# Exploring a nanobody interface with a YbjN domain-containing protein

The target was a YbjN domain-containing protein.

Target sequence: MEQFRTYFMFRGEDDQQIFSVRTFYDRSHQIDDKPQLLESVDDWNRRTLWPKVYTHTHDDGTVRLIGEAQMLIGMGVSLEHFVSSTVSWVRAAIEFDKWLVEQLGLEQEINEADKPEDDE

Starting nanobody, numbered sequentially along the chain: QVQLVESGGGLVQAGGSLRLSCTASGYTSNIVISAWYRQAPGKERELVAAILSGRRPLYADSVKGRFTISRDNTKNTVSLQMDSLKPEDTAVYYCNAINLFSKEKELIEFWGQGTQVTVSS

The two are predicted to dock like this:
Amino acid sequence: MEQFRTYFMFRGEDDQQIFSVRTFYDRSHQIDDKPQLLESVDDWNRRTLWPKVYTHTHDDGTVRLIGEAQMLIGMGVSLEHFVSSTVSWVRAAIEFDKWLVEQLGLEQEINEADKPEDDE
Amino acid sequence: QVQLVESGGGLVQAGGSLRLSCTASGYTSNIVISAWYRQAPGKERELVAAILSGRRPLYADSVKGRFTISRDNTKNTVSLQMDSLKPEDTAVYYCNAINLFSKEKELIEFWGQGTQVTVSS
Repeated sequence: MEQFRTYFMFRGEDDQQIFSVRTFYDRSHQIDDKPQLLESVDDWNRRTLWPKVYTHTHDDGTVRLIGEAQMLIGMGVSLEHFVSSTVSWVRAAIEFDKWLVEQLGLEQEINEADKPEDDE
Repeated sequence: QVQLVESGGGLVQAGGSLRLSCTASGYTSNIVISAWYRQAPGKERELVAAILSGRRPLYADSVKGRFTISRDNTKNTVSLQMDSLKPEDTAVYYCNAINLFSKEKELIEFWGQGTQVTVSS
């Protein structure tokens, strides 16, 4: 089973065209966990350049994450810049998944009332 | 393991055409970028053309309008059609692929061995 799927999208017209790399993370979270999930996502977004991450809540009461990076390409970009950016963004999308797994799986003890945060 | 094998190089007169092919064997799902690079003697390797997920081709300015990259997903083949060739196109051409292995959470780059293109005056 895939852990995430990455899509490459070209949106807009002419000089306003935007290239987006969008990653859908397949892991479902329960709505009751959304507040904690949002705190983790905010922490990531504060400390990293890519991807920006946000939640999508489904009608069935599950929450999934979407990561995204974009650049304007309508006025032109060099081929090297385009390829380098795309690779960097896909690599960042991978790093977010790895980071989140550690946050959710290895950081269970951070909910303990008196325990200091030793993970730094 | 993915292996990339180039073919289609050779000697051609200026103004002529060649078609390079790069065939991938092995486990090749989730290709992010397929690309052609070239390296002339004494110069650094340069990116010539790329195709993103088999959908959007991109070209260096020096080859726009003359080269066409395309991908045949059924044969795992990426081709570079080179028209209106010039002596400055003389180089070893390398196939490149960057694959996302989402189960393994890895982004892995593969290179071919290269194929010589020589354009005579």

All structures and outcomes here were computed, and none was checked by experiment.

## 1. R56Y/S102T/L107V

Combining R56Y in CDR2 with S102T/L107V in CDR3 gave a poorer predicted binder than the starting sequence. Y56 and T102 kept their predecessors' contacts with target F10 and F4, respectively. The shorter V107 still met target R91 but no longer reached V90. Binder I98 picked up target V87, while binder S53 and L100 lost target F8 and F4. Thinner hydrophobic packing may explain the result, though no single change could be blamed.

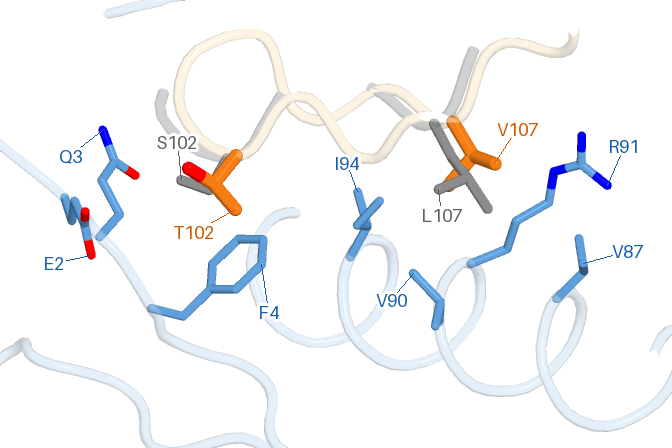
L107V and S102T near target F4, V90 and R91, with old side chains in gray, new ones in orange and target residues in blue. Here and below, any dashes link polar atoms that lie close in one sampled model; only those that persist from model to model count as bonds in the text.

## 2. V32I

With V32I in CDR1, the modelled interface improved. Valine had rested against target F8, and isoleucine, one carbon larger, kept that contact while also reaching V90. It probably filled the space between these nonpolar residues more fully. CDR2 contacts shifted too: binder R55 settled against target F8 and F10 and hydrogen-bonded to the F8 backbone, while binder L52 and R56 lost F10. This candidate became the parent sequence.

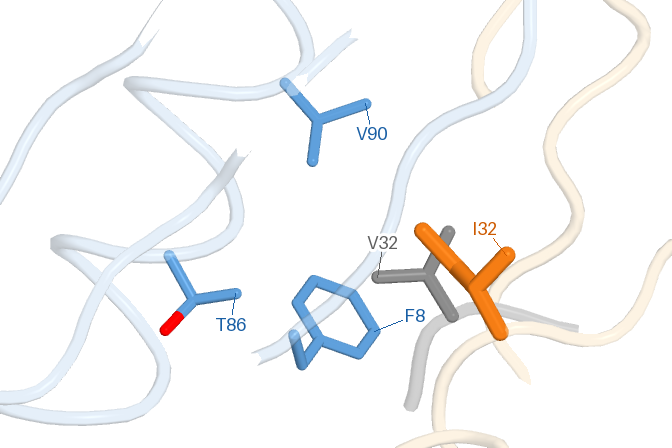
V32I beside target F8, T86 and V90.

## 3. K103F

The CDR3 change K103F was expected to reduce affinity relative to the parent sequence. Lysine had lain against target M1, and phenylalanine did the same without finding another partner. A flexible, charged side chain may suit the end of the target chain better than a rigid ring, but the contacts did not reveal a clear cause.

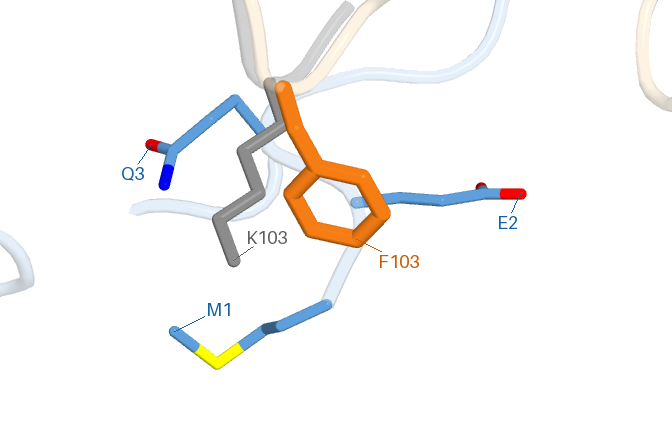
K103F with target M1, E2 and Q3.

## 4. E106V

When E106V was introduced in CDR3, the modelled interface deteriorated. Both glutamate and valine only grazed target I94, so the added hydrophobicity brought no real packing. Elsewhere, binder K103 lost target M1, and binder R56 replaced R55 against target F10. The effect may have been indirect, perhaps through the shape of the loop.

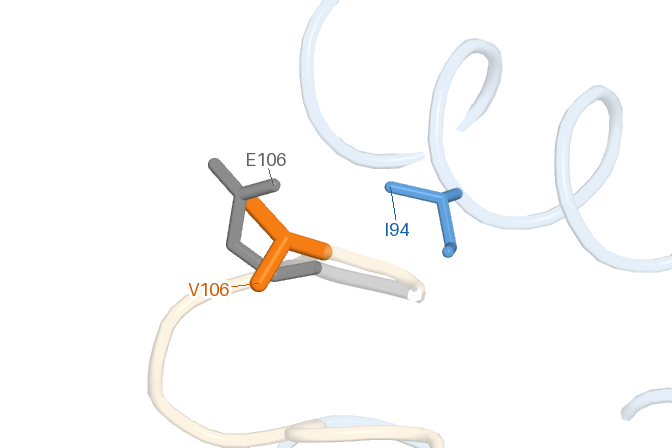
E106V near target I94.

## 5. L58M

L58M, in CDR2, left predicted binding about the same, and the parent sequence was kept. Methionine touched target L79 and F82 just as leucine had. The two side chains are similar in size and both nonpolar, which probably made them interchangeable on this patch.

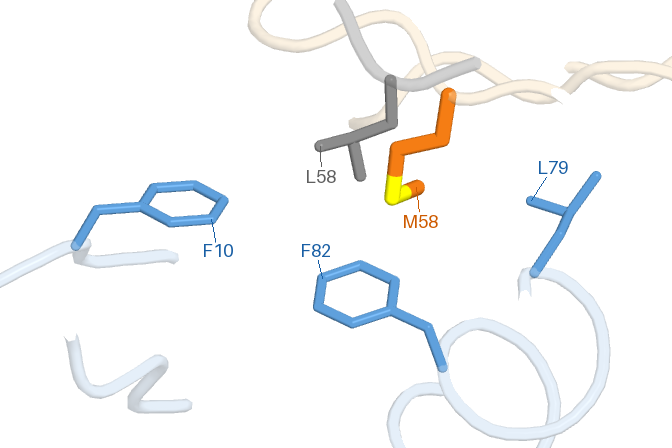
L58M with target F10, L79 and F82.

## 6. I98F

The modelled interface held roughly level with I98F in CDR3, and the change was not kept. Isoleucine had only brushed target V87, whereas the larger ring sat firmly against it, and binder L107 reached V87 as well. However, binder R55 lost its hydrogen bond and its packing at target F8 and F10. Gains in one area may have offset losses in the other.

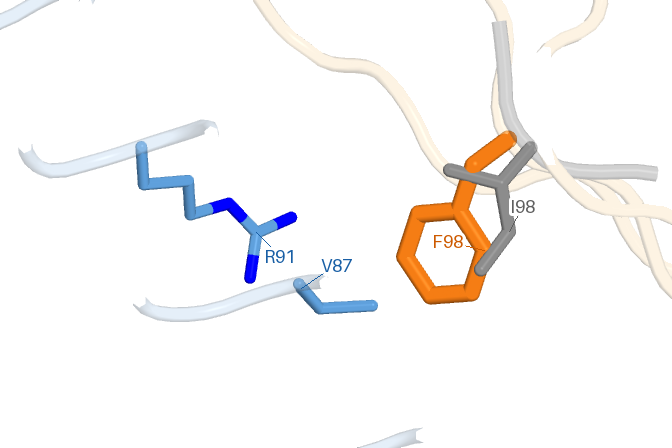
I98F beside target V87 and R91.

## 7. R55F

Making R55F in CDR2 produced a poorer predicted binder. Arginine had lain along target F8 and F10 and donated a hydrogen bond to the F8 backbone. Phenylalanine retained only the F10 contact. Although this target strand is rich in aromatic residues, a rigid ring apparently fitted it less well than arginine's flexible chain.

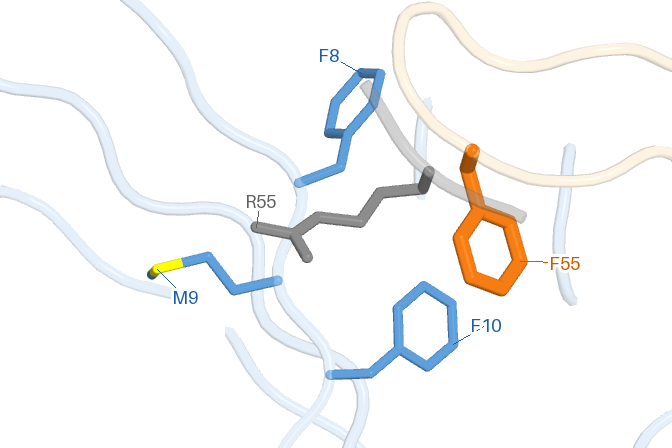
R55F against target F8, M9 and F10.

## 8. S53P/R55I/L58N

The modelled interface deteriorated sharply under the CDR2 combination S53P/R55I/L58N. Serine had lightly touched target F8, while proline made no consistent contact. I55 met target F10 and F19 but gave up F8 and the hydrogen bond, and N58 kept target L79 but lost F82. Binder L52 also lost target F19. The loop thus withdrew from several aromatic residues, possibly because proline constrained its backbone, though the changes could not be separated.

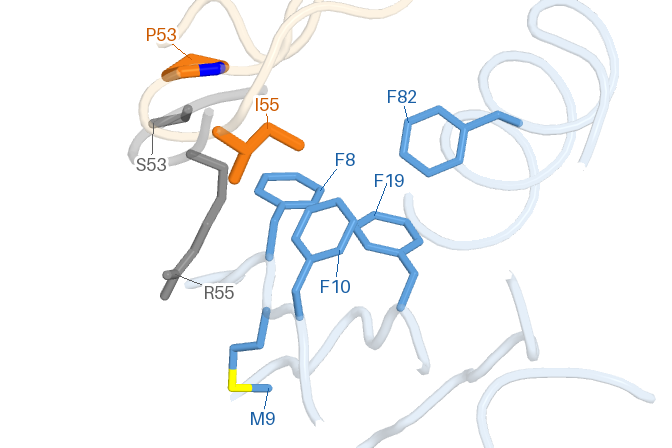
R55I and S53P near target F8, F10, F19 and F82.

## 9. R55K

R55K made little difference to predicted affinity, so the parent sequence stayed. Lysine reproduced arginine's packing against target F8 and F10, along with the hydrogen bond to the F8 backbone. A long, flexible chain ending in a hydrogen-bond donor seemed enough to preserve this arrangement.

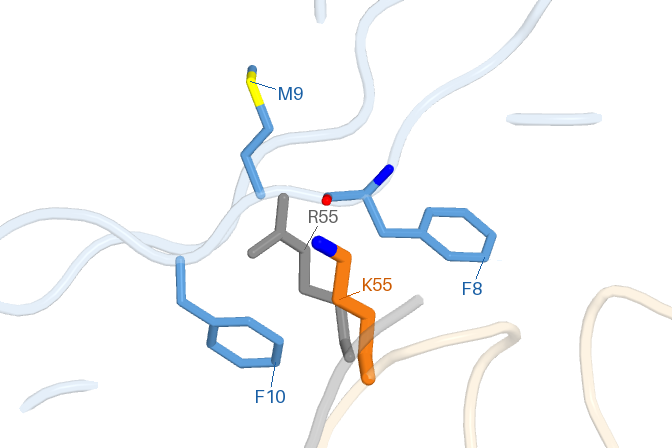
R55K alongside target F8, M9 and F10.

## 10. Y59M/L100F/S102I

Together, Y59M in CDR2 and L100F/S102I in CDR3 were expected to reduce affinity. Position 59 remained marginal to target L79. L100 had spanned target F4, V90 and I94, but phenylalanine missed V90. In the parent sequence, S102 touched target F4 and hydrogen-bonded to its backbone; isoleucine, which has no hydroxyl, lost both interactions and met Q3 instead. Either CDR3 loss could have outweighed the new contacts of binder I98 and L107 with target V87 and I94.

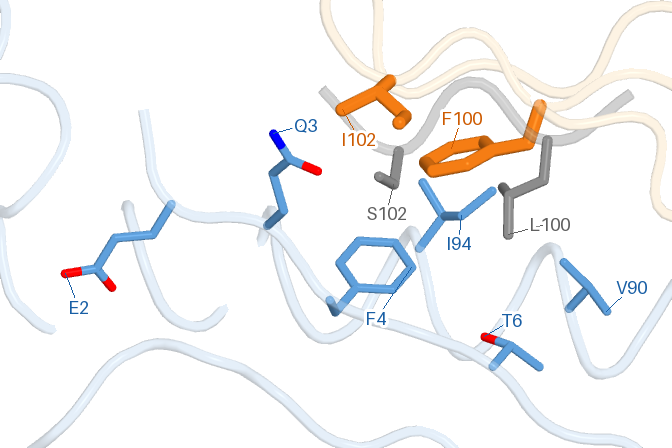
L100F and S102I near target Q3, F4, V90 and I94.

## 11. R55W

The R55W candidate was a poorer predicted binder than the parent sequence. Arginine's contacts with target F8 and F10 disappeared, hydrogen bond included, and tryptophan formed no lasting replacement. As with phenylalanine, a bulky ring seemed unable to settle against this strand.

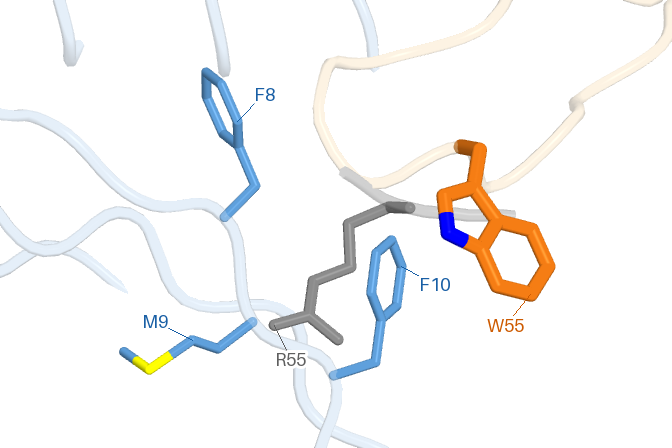
R55W with target F8, M9 and F10.

## 12. S102G/K103Q/E106T

S102G/K103Q/E106T, all in CDR3, was expected to reduce affinity substantially. Glycine lost serine's hydrogen bond and packing at target F4, Q103 only skimmed target M1 and nearby residues, and T106 lost the faint contact with target I94. Unchanged residues suffered too: binder L100 left target F4, and binder K105 lost its salt bridge to target D97. This spread suggested a rearranged loop, perhaps helped by glycine's flexibility.

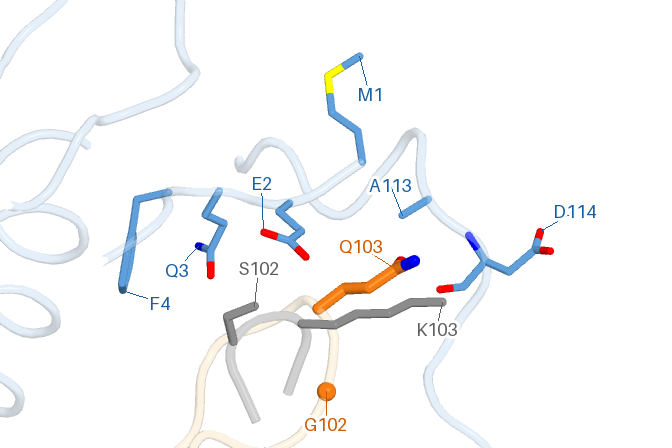
K103Q and S102G near target M1, E2, Q3 and F4.

## 13. L107A

With L107A alone in CDR3, the modelled interface deteriorated severely. Leucine had covered target V90 and R91 on a helix, whereas alanine made only a backbone hydrogen bond to R91. Binder L100 also lost target V90. Leucine therefore appeared both to supply nonpolar packing and to support L100 in the same cluster.

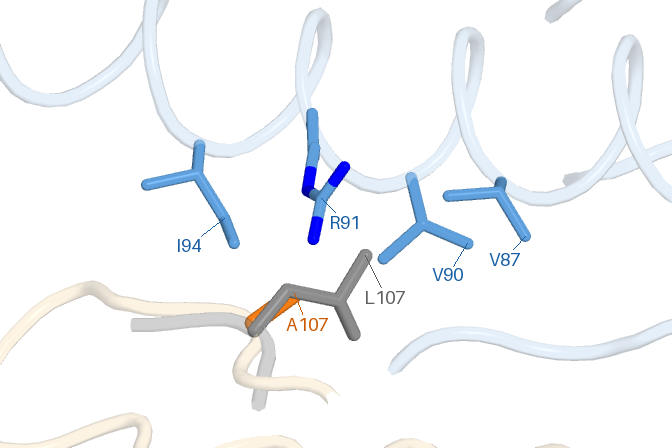
L107A facing target V87, V90, R91 and I94.

## 14. S53D/Y59R/L107F

A much poorer predicted binder came from S53D/Y59R in CDR2 combined with L107F. D53 pressed more closely against target F8 than serine had, and R59 stayed peripheral to target L79. F107 kept target V90 and R91 and added V87. Meanwhile, binder R55 lost its hydrogen bond and packing at target F8 and F10. Placing a negative charge against a nonpolar ring may have been costly, but the contribution of each change remained unknown.

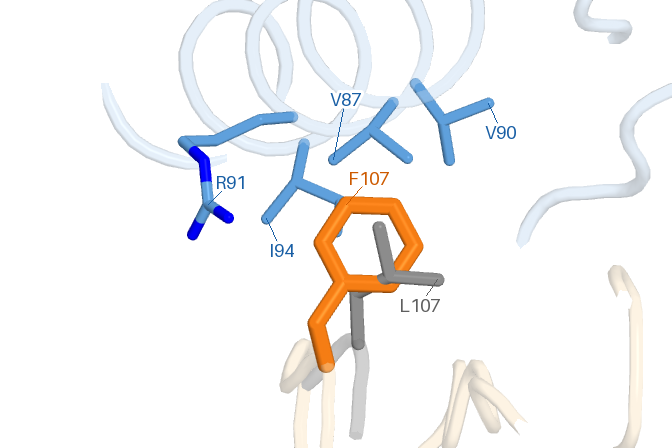
L107F beside target V87, V90, R91 and I94.

## 15. K105R

Predicted affinity was essentially unchanged by K105R in CDR3, and the parent sequence was retained. Lysine had formed a salt bridge with target D97 and rested against K98, close to the like-charged R27. Arginine preserved all this, added a hydrogen bond to target Q3 and extended its packing to Q3, D97 and Q108. These additions brought no clear benefit, suggesting that either basic residue could serve here.

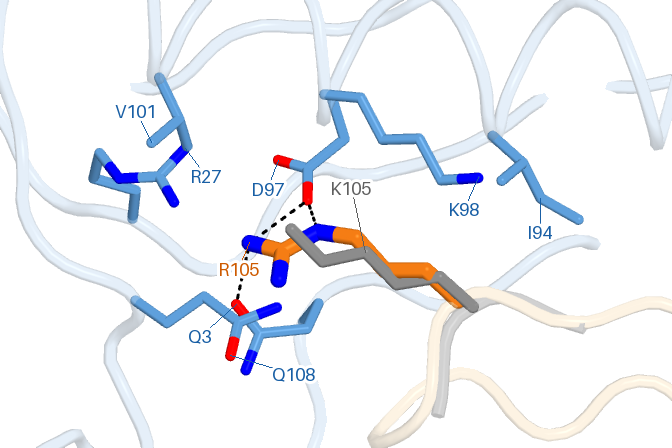
K105R among target Q3, R27, D97, K98 and Q108.

## 16. R55L

R55L was expected to enhance affinity. Leucine gave up arginine's hydrogen bond to the target F8 backbone, but kept the packing against F8 and F10 and extended it to M9 and F19. Binder L52 also gained target T86, and binder R56 regained F10. A medium-sized aliphatic side chain apparently nestled into this nonpolar surface, where the aromatic rings had not, well enough to make the hydrogen bond dispensable. The candidate became the parent sequence, now carrying V32I/R55L.

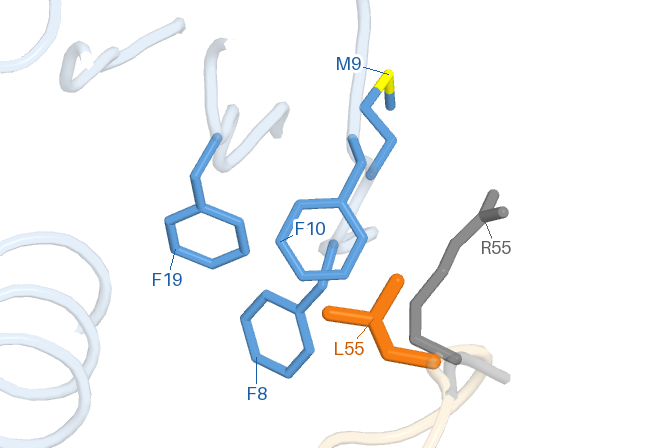
R55L against target F8, M9, F10 and F19.

## 17. S53R/L58Q/K105R

Adding S53R/L58Q in CDR2 and K105R in CDR3 gave a better predicted binder, and all were carried forward. R53 touched target F8 more lightly than serine had, and Q58 kept target F82 but lost L79. R105 retained the salt bridge to target D97 and added a hydrogen bond to Q3, while binder S102 gained one to target E2. These polar contacts may have outweighed the lost packing. Still, K105R alone had been neutral in the previous parent sequence, so no single change could be credited.

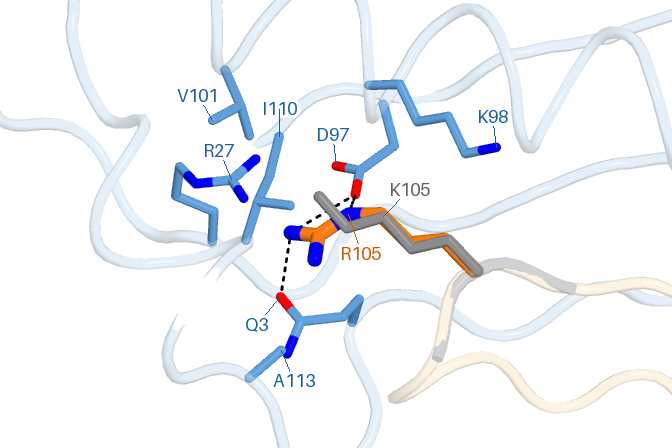
K105R near target Q3, R27, D97 and K98.

## The resulting nanobody

The best design carried V32I/S53R/R55L/L58Q/K105R. It was a far better predicted binder than the starting sequence, and its interface was modelled with confidence.

Final sequence: QVQLVESGGGLVQAGGSLRLSCTASGYTSNIIISAWYRQAPGKERELVAAILRGLRPQYADSVKGRFTISRDNTKNTVSLQMDSLKPEDTAVYYCNAINLFSKERELIEFWGQGTQVTVSS

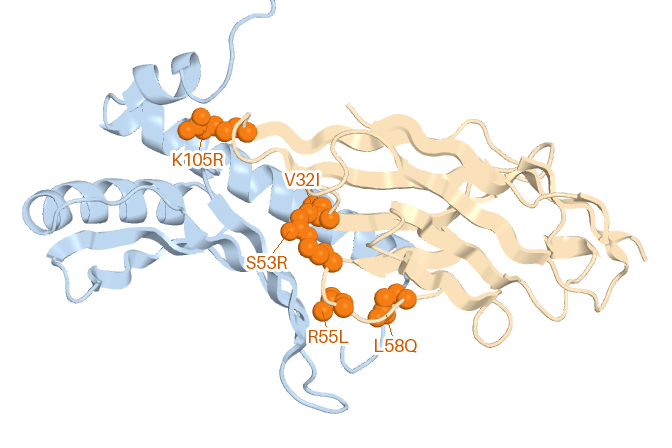
The whole final complex, with the target in pale blue, the binder in pale orange and side chains that differ from the start as orange spheres.

## What the predictions favor against this target

The predictions favor aliphatic side chains fitted to the target's nonpolar strands and helices. Binder I32 bridged target F8 and V90, L55 covered F8, M9, F10 and F19, and L100 and L107 converged on V90. Isoleucine at 32 and leucine at 55 and 107 had direct support from single changes. Binder L52, against target F8, F19, F82 and T86, and framework L47, against L79, E80 and V83, also carried the interface but were never varied.

Alongside this packing, the models favor a polar CDR3 segment: a small hydrogen-bonding serine at 102 for target E2 and the F4 backbone, lysine at 103 by target M1, and a basic residue at 105 for target D97. The evidence for serine was less direct, since it was replaced only in combinations. Binder position 58 tolerated methionine and, with other changes, glutamine, both of which kept target F82.

The predictions argue against aromatic rings at binder positions 55 and 103, alanine at 107 and valine in place of E106. Combinations containing proline or aspartate at 53, or glycine at 102, also call for caution. Added bulk and extra contacts were not enough in themselves, and the models tended to favor side chains that extended the packing while keeping the rest of the interface engaged.